Editing a minibinder against ribosome hibernation promoting factor

The target was ribosome hibernation promoting factor from Thermodesulfobacteriota.

Target sequence: MMDFNFTFKGLDTSEAIKQYAEKKISKFEKYFEGPVNVQIVFRREKFREIVEIILKGDGEVLVAKEETSDIYEAIDLAYETLEKQVKKLKEKRKEFRKGKTVEISEEASSPNYEIKKIEVNHLSTTEAIKWLQKNHKESFLIFYNTDYDKLCVAYIKDDKPVVLVPEFA

Starting binder: SKDEKRLRRLERQLARAAQELRNTEREMAEHPGSVDQEENRELARLLRQFKPVLRQDIAEVRARMAQ

Structure prediction before any mutation:
Amino acid sequence: MMDFNFTFKGLDTSEAIKQYAEKKISKFEKYFEGPVNVQIVFRREKFREIVEIILKGDGEVLVAKEETSDIYEAIDLAYETLEKQVKKLKEKRKEFRKGKTVEISEEASSPNYEIKKIEVNHLSTTEAIKWLQKNHKESFLIFYNTDYDKLCVAYIKDDKPVVLVPEFA
Amino acid sequence: SKDEKRLRRLERQLARAAQELRNTEREMAEHPGSVDQEENRELARLLRQFKPVLRQDIAEVRARMAQ
């Protein structure tokens, strides 16, 4: 879900330009989990066509500013700039739990697939909270909770630790 | 502000939880006979419960900031 805000400075408003930019930038929606605010400013100065695009979503701010003689080319370049930033952001989201090493299986010698194993730390509630508060306040921890014998998540809300214990009746 | 930092933290946590759920579901689909399937089902179940909690937390912070 993307909310677009367009601004034109030094040139007339154009639905064609808006639609082109919206179509291109909407392709980034799949990389965001929550709402995305998109601010796009089109500006003309002398013979320069300038676009600035700001995407705000998932707690991140991504910015591209491009300048060419052709506004559609400027939009294309801004898309490429943002695409690099979005892909880098996706890479930062890879690791979310504390665990032992990911094994690269010897069975992966098969050309068809690779088997990886992920281990989850077995921790008491207190140990999980200590781990989270020590160096990991910006994240959450998925762990096997020895107090409840089930998988739990610990995270920080309003600067306080919270442990979620799933229940199914 | 404090609430802006809290909101950004929660939003990053939601994005990370959502990515891990997708990764887990992909692993389950790509390796249906894996010995890890029960662990992956439990993880996916937990993440599906966690995401709505984060969304509620985000809504609460946003409501505070709007006042």

None of these binders was made or tested; structures and binding effects alike are predictions.

The first variant combined A15S and R45M. In helix 1, Ala15 had rested against target Asp58, and in helix 2, Arg45 against target Phe168. Relative to the starting design, it was predicted to be a stronger binder. The pose shifted, Ser15 made no lasting contact, and Met45 stayed against Phe168. An uncharged, flexible side chain may suit that ring, though neither edit was tried alone. This variant became the parent, the best design so far and the base for further edits.

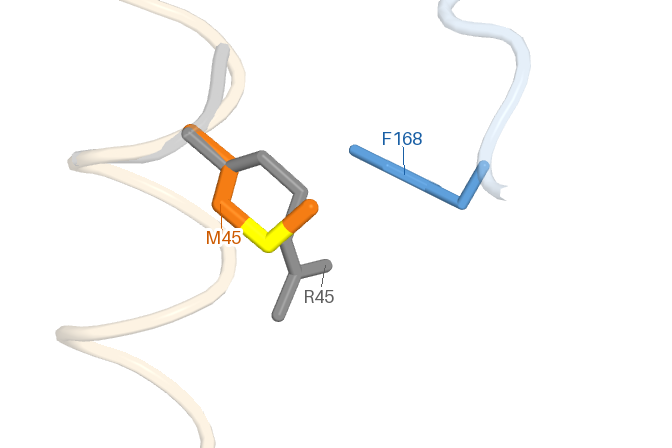
R45M beside target Phe168, with the old side chain gray, the new one orange and target residues blue. Dashes in these pictures mark polar contacts in a single prediction; some don't hold up in repeat predictions, and the text doesn't count them.

E42K and L54I both changed helix 2. Glu42 had touched target Leu151 and hydrogen-bonded to its backbone, while Leu54 had leaned on target Tyr155. By the calculations, the pair appeared to compromise binding severely. No reliable pose emerged. Lysine cannot accept a hydrogen bond as glutamate does, which may have mattered.

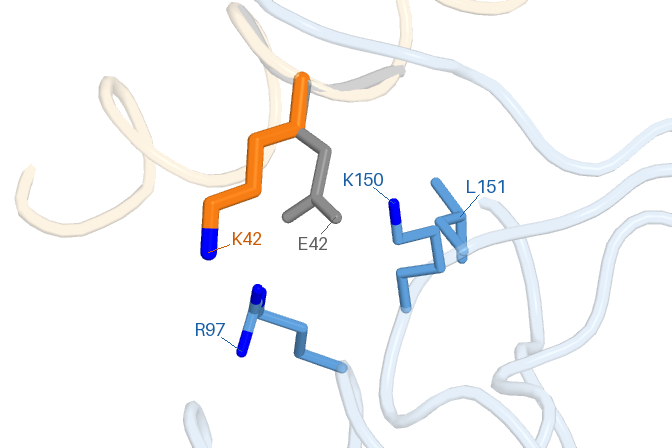
E42K overlaid on the parent's pose, with target Arg97, Lys150 and Leu151.

H31E altered a loop residue that had grazed target Tyr113, and N40F a helix 2 residue with no lasting target contact. With both engineered in, the target was expected to find the binder a tighter partner. In a shifted pose, Glu31 only brushed target Lys116, but Phe40 lay against target Lys116, Lys117 and Ile118. Binder Glu27 gained a salt bridge to Lys116, Ser34 a backbone hydrogen bond to it, and Val35 a contact with it. The ring probably helped recruit this target loop by covering its nonpolar surfaces, although the edits were not separated. This variant became the parent.

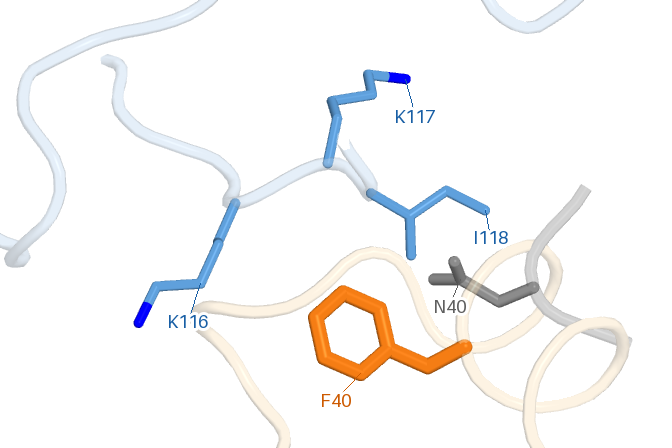
N40F with target Lys116, Lys117 and Ile118.

E27N and L54A replaced the glutamate paired with target Lys116 and the leucine touching target Tyr155. Against the target, they made for a much worse binder in the prediction. The complex could not be modelled with confidence. Losing a charge pair and nonpolar bulk together may have been too costly.

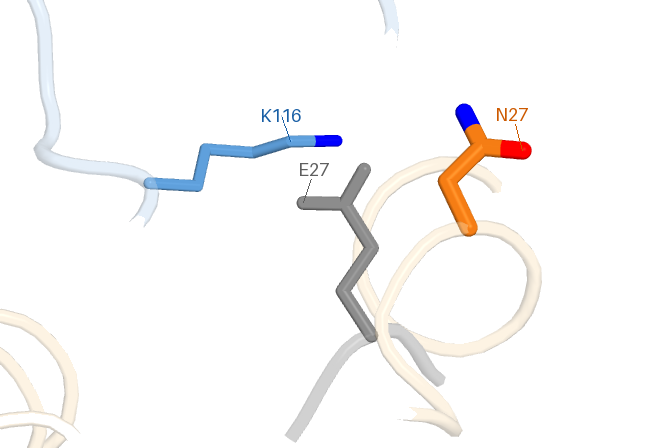
E27N overlaid on the parent's pose, with target Lys116.

E25L changed a helix 1 glutamate that had no regular contact with the target. Predicted affinity decreased relative to the parent. The pose moved, and Leu25 found no partner either, so the contacts did not explain the decline.

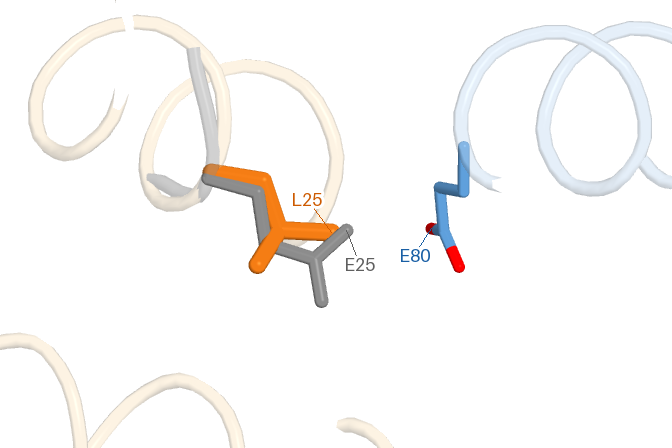
E25L near target Glu80.

D57E lengthened a helix 2 residue that had nestled against target Tyr155 and Lys157, hydrogen-bonding to the former and forming a salt bridge with the latter. The edit appeared highly detrimental to modelled binding. Glu57 kept these interactions, but binder Arg6 and Glu60 lost salt bridges to target Asp159 and Lys157, respectively, and binder Val53 left target Leu164. Accommodating the extra methylene probably disturbed the surrounding interface, even with the charge unchanged.

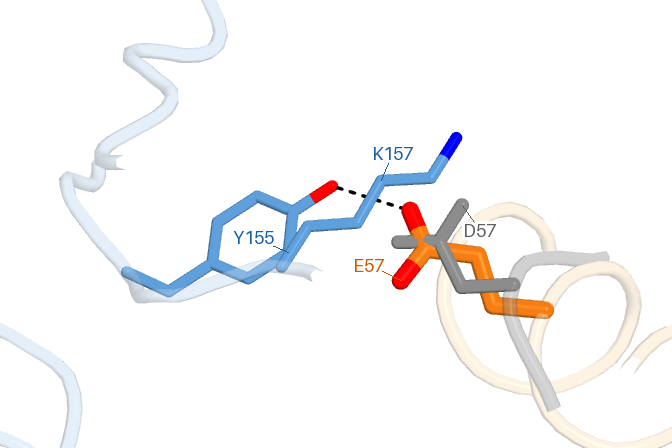
D57E with target Tyr155 and Lys157.

E42Q and R64K were chemically conservative edits in helix 2. Glu42 had touched target Leu151, and Arg64 had formed a salt bridge with target Asp158. Compared with the parent, this variant was predicted to be a far weaker binder. Gln42 hardly reached Leu151, Lys64 had no stable partner, and binder Arg9 lost its salt bridge to target Asp159. Glutamate's charge, arginine's reach or both may have been needed.

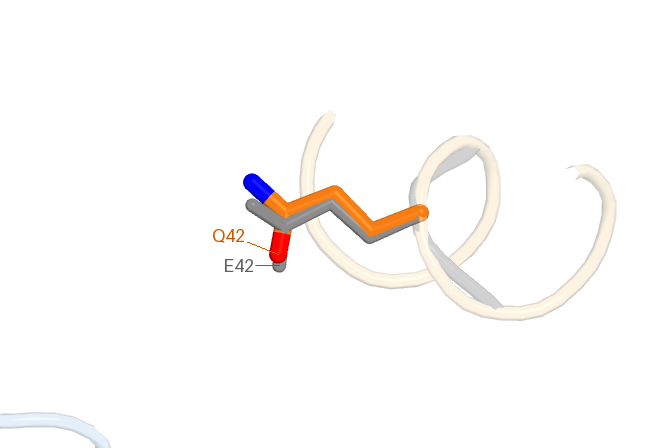
E42Q, with no target residue near enough to be drawn.

Q13N shortened a helix 1 residue that had hydrogen-bonded to the backbone of target Ser139 and touched target Phe140. In the calculations, it appeared to boost binding. The pose adjusted, and Asn13 sat against both residues without the hydrogen bond. The shorter amide may have let the helix settle more comfortably, though the contacts alone did not establish why. This variant became the parent.

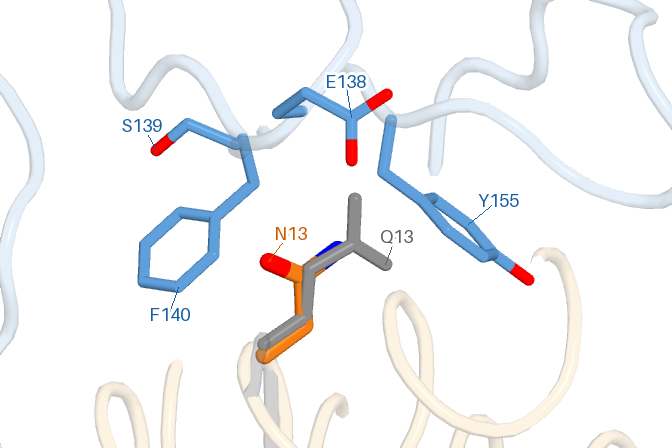
Q13N with target Glu138, Ser139, Phe140 and Tyr155.

F40L replaced the ring lying across target Lys116, Lys117 and Ile118. With this edit, the target was expected to find the binder a looser partner. Leu40 reached only Ile118 in a shifted pose. Binder Glu27 gained packing against Lys116, but Ser34 and Asp36 lost their backbone hydrogen bonds to it, and Asp36 its salt bridge to Lys117. This single edit suggested that phenylalanine's broad face supported the pairing of the binder and target loops.

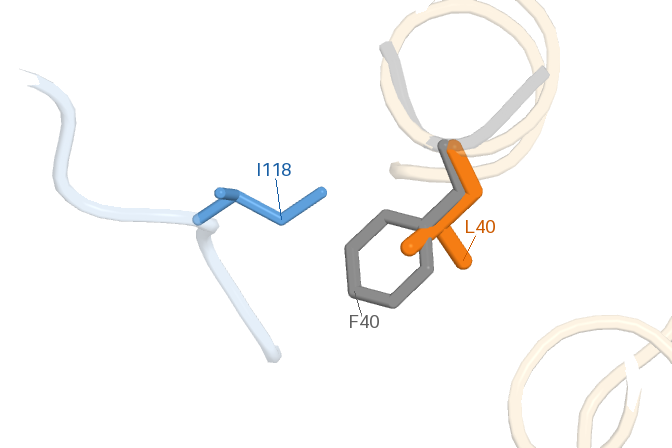
F40L with target Ile118.

V61F enlarged a helix 2 residue that had only skimmed target Asp158. It made for a much worse binder of the target in the model. Phe61 still hardly touched Asp158, while the pose moved and binder Ser34, Asp36 and Glu39 lost hydrogen bonds to the target backbone at Lys116 and Ile118. The bulky ring may have displaced the binder at the expense of distant contacts.

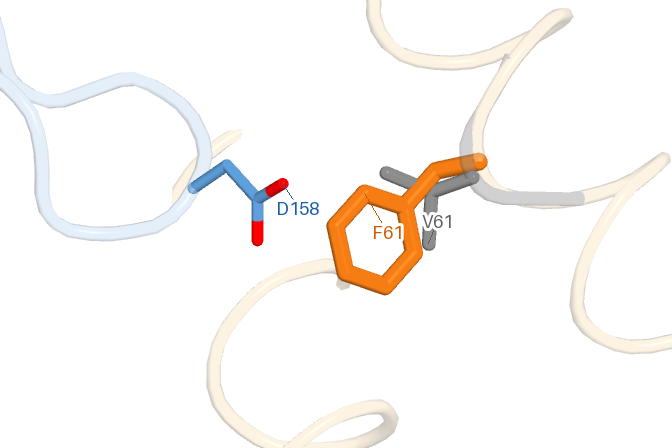
V61F with target Asp158.

L46P was paired with R64K. In helix 2, Leu46 had sat against target Leu151, Cys152, Val153 and Pro166, and Arg64 had paired with target Asp158. Computed affinity fell sharply from the parent's. No dependable pose was found. Proline lacks the backbone hydrogen that a helix relies on, so it probably distorted helix 2 as well as removing leucine's packing.

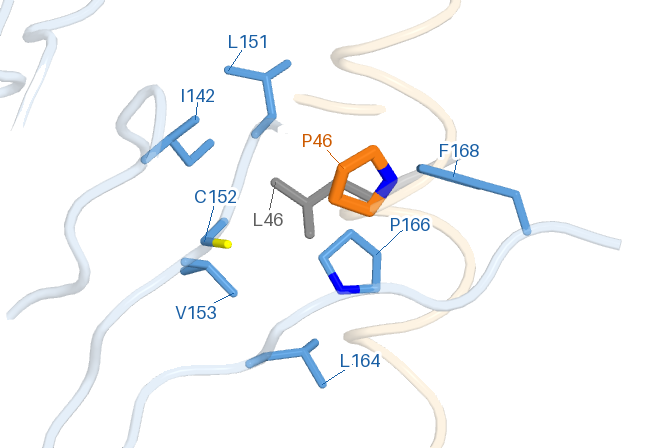
L46P overlaid on the parent's pose, with target residues including Leu151, Cys152, Val153 and Pro166.

L46F and L47V changed neighbors in helix 2. Leu46 had occupied the target patch around Val153, whereas Leu47 had only grazed target Ile142. The pair appeared strongly detrimental to predicted binding. The binder could not be placed reliably. Phenylalanine may have been the wrong shape for the patch, and valine, branched near the backbone, is less favorable in a helix than leucine.

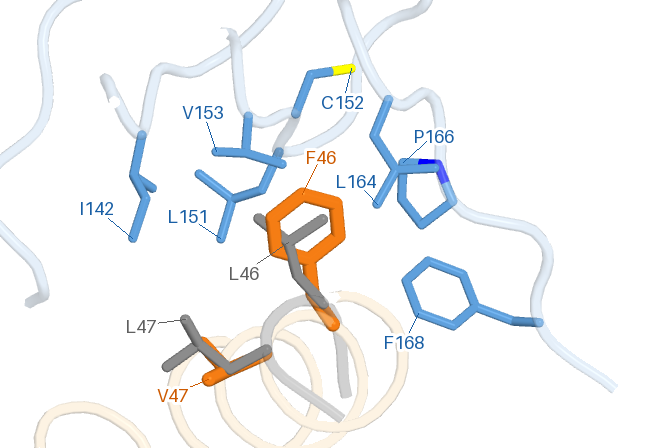
L46F and L47V overlaid on the parent's pose, with target residues including Ile142, Leu151 and Val153.

R6A came with F50M. Arg6, in helix 1, had formed salt bridges with target Asp158 and Asp159; Phe50, in helix 2, had lain among target Phe140, Val153, Tyr155 and Leu164. The variant was predicted to be a far weaker binder than the parent. Its pose was uncertain. Alanine cannot pair with an acidic loop, and methionine lacks a ring to set against aromatic neighbors, so either edit could have contributed.

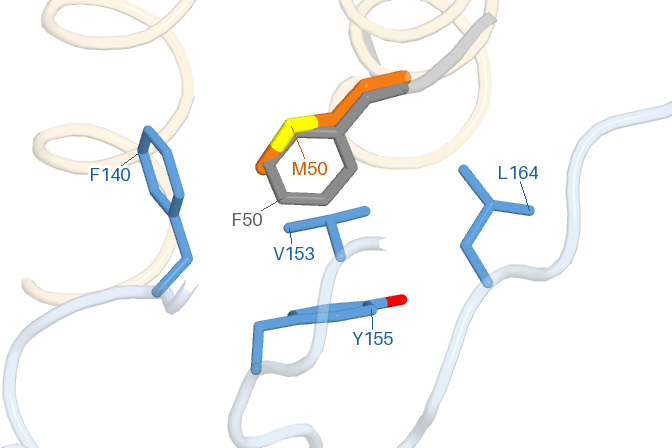
F50M overlaid on the parent's pose, with target Phe140, Val153, Tyr155 and Leu164.

D36E and F40Y both faced the same target loop. Binder Asp36 had made a backbone hydrogen bond with target Lys116 and a salt bridge with Lys117, while Phe40 had covered both lysines and Ile118. According to the modelling, the edits appeared to compromise binding. In the shifted pose, Glu36 merely touched Lys116 and Tyr40 only Ile118. Binder Ser34 and Glu39 also lost hydrogen bonds to the target backbone. The loop pairing apparently had little room for a longer acid, an added hydroxyl or the two together.

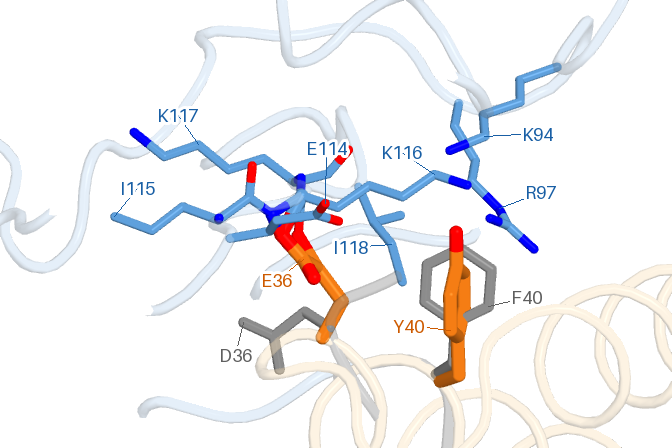
D36E and F40Y with target residues including Lys116, Lys117 and Ile118.

R9H and R64Y each replaced an arginine. Arg9, in helix 1, had formed salt bridges with target Glu138 and Asp159, hydrogen-bonded to the backbone of Lys137 and touched Ile156; Arg64 had paired with target Asp158. With these edits, the target was expected to find the binder a far looser partner. His9 touched only Glu138, and Tyr64 made no lasting contact. Binder Arg6 and Arg12 lost salt bridges too, and Leu10 left target Tyr155. This acidic surface probably favored long, positively charged side chains.

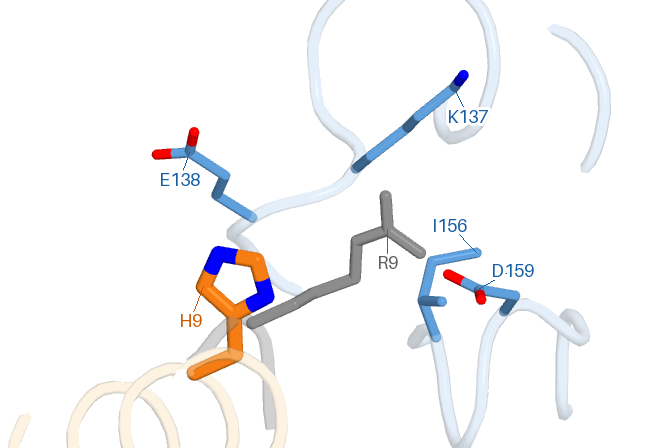
R9H with target Lys137, Glu138, Ile156 and Asp159.

E27G and E42A each removed a glutamate. Glu27 had paired with target Lys116, and Glu42 had hydrogen-bonded to the backbone of target Leu151 while touching it and Phe168. In the prediction, they made for a much worse binder. Gly27 lost contact, Ala42 scarcely reached Leu151, and the pose shifted, loosening the binder's hold on target Lys116 and Lys117. Both acids may have served as anchors, and glycine may also have destabilized helix 1.

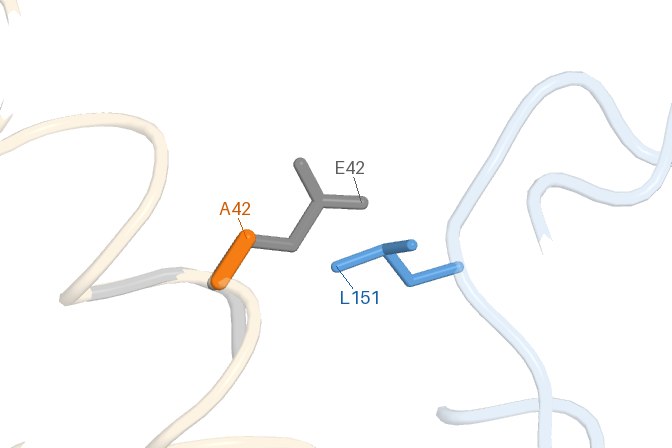
E42A with target Leu151.

L54V trimmed the helix 2 leucine resting on target Tyr155. Predicted affinity was maintained at about the parent's level, and the parent was retained. Val54 made no consistent contact, so leucine's contact seemed dispensable. This cast suspicion on E42K and E27N in the earlier pairs, although isoleucine and alanine at position 54 were never tried alone.

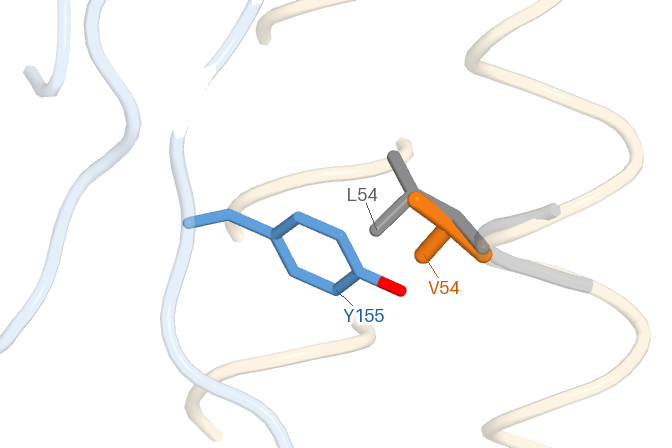
L54V with target Tyr155.

L46A and F50L shrank the helix 2 residues that had covered the target's nonpolar surface around Val153, including Leu151, Tyr155 and Leu164. Together they appeared severely detrimental to computed binding. No trustworthy pose remained. The smaller side chains probably left too little to fill the hydrophobic center of the interface.

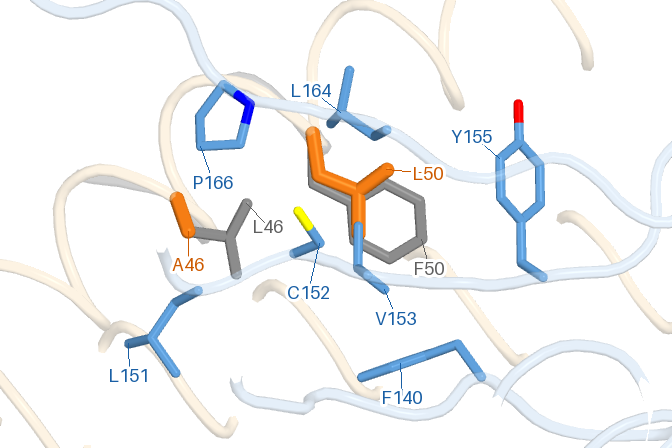
F50L and L46A overlaid on the parent's pose, with target residues including Phe140, Leu151, Val153 and Tyr155.

The best design overall carried A15S, R45M, H31E, N40F and Q13N. It was predicted to bind far better than the starting design, with a confidently modelled interface.

Final binder: SKDEKRLRRLERNLSRAAQELRNTEREMAEEPGSVDQEEFRELAMLLRQFKPVLRQDIAEVRARMAQ

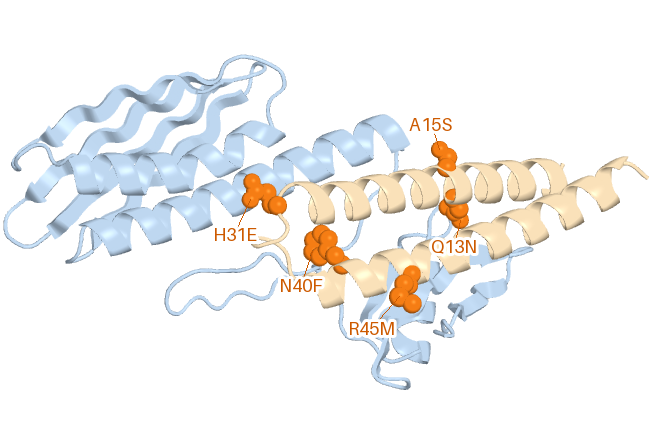
The final complex, with the target pale blue, the binder pale orange and side chains that differ from the start as orange spheres.

For this target, the predictions favored a hydrophobic center on helix 2, with binder Leu46 and Phe50 covering the strands around target Val153. Every variant that changed either fared much worse, though all carried a second edit. Nearby, they favored keeping binder Glu42 at the backbone of target Leu151, Met45 against target Phe168, and the short Asn13 against target Ser139 and Phe140. At the target's Lys116 to Ile118 loop, phenylalanine was preferred over leucine at binder position 40, supported by acids at 27, 36 and 39 and by backbone hydrogen bonds.

The charged edges favored binder arginines at 6, 9, 12 and 64, facing target Glu138, Asp158 and Asp159, and specifically aspartate at 57, facing target Tyr155 and Lys157. Position 54 tolerated valine. The predictions argued against reshaping the hydrophobic center, putting proline in helix 2, removing paired charges, lengthening Asp57, or adding hydrophobic bulk at 25 or 61, where it gained no new contact.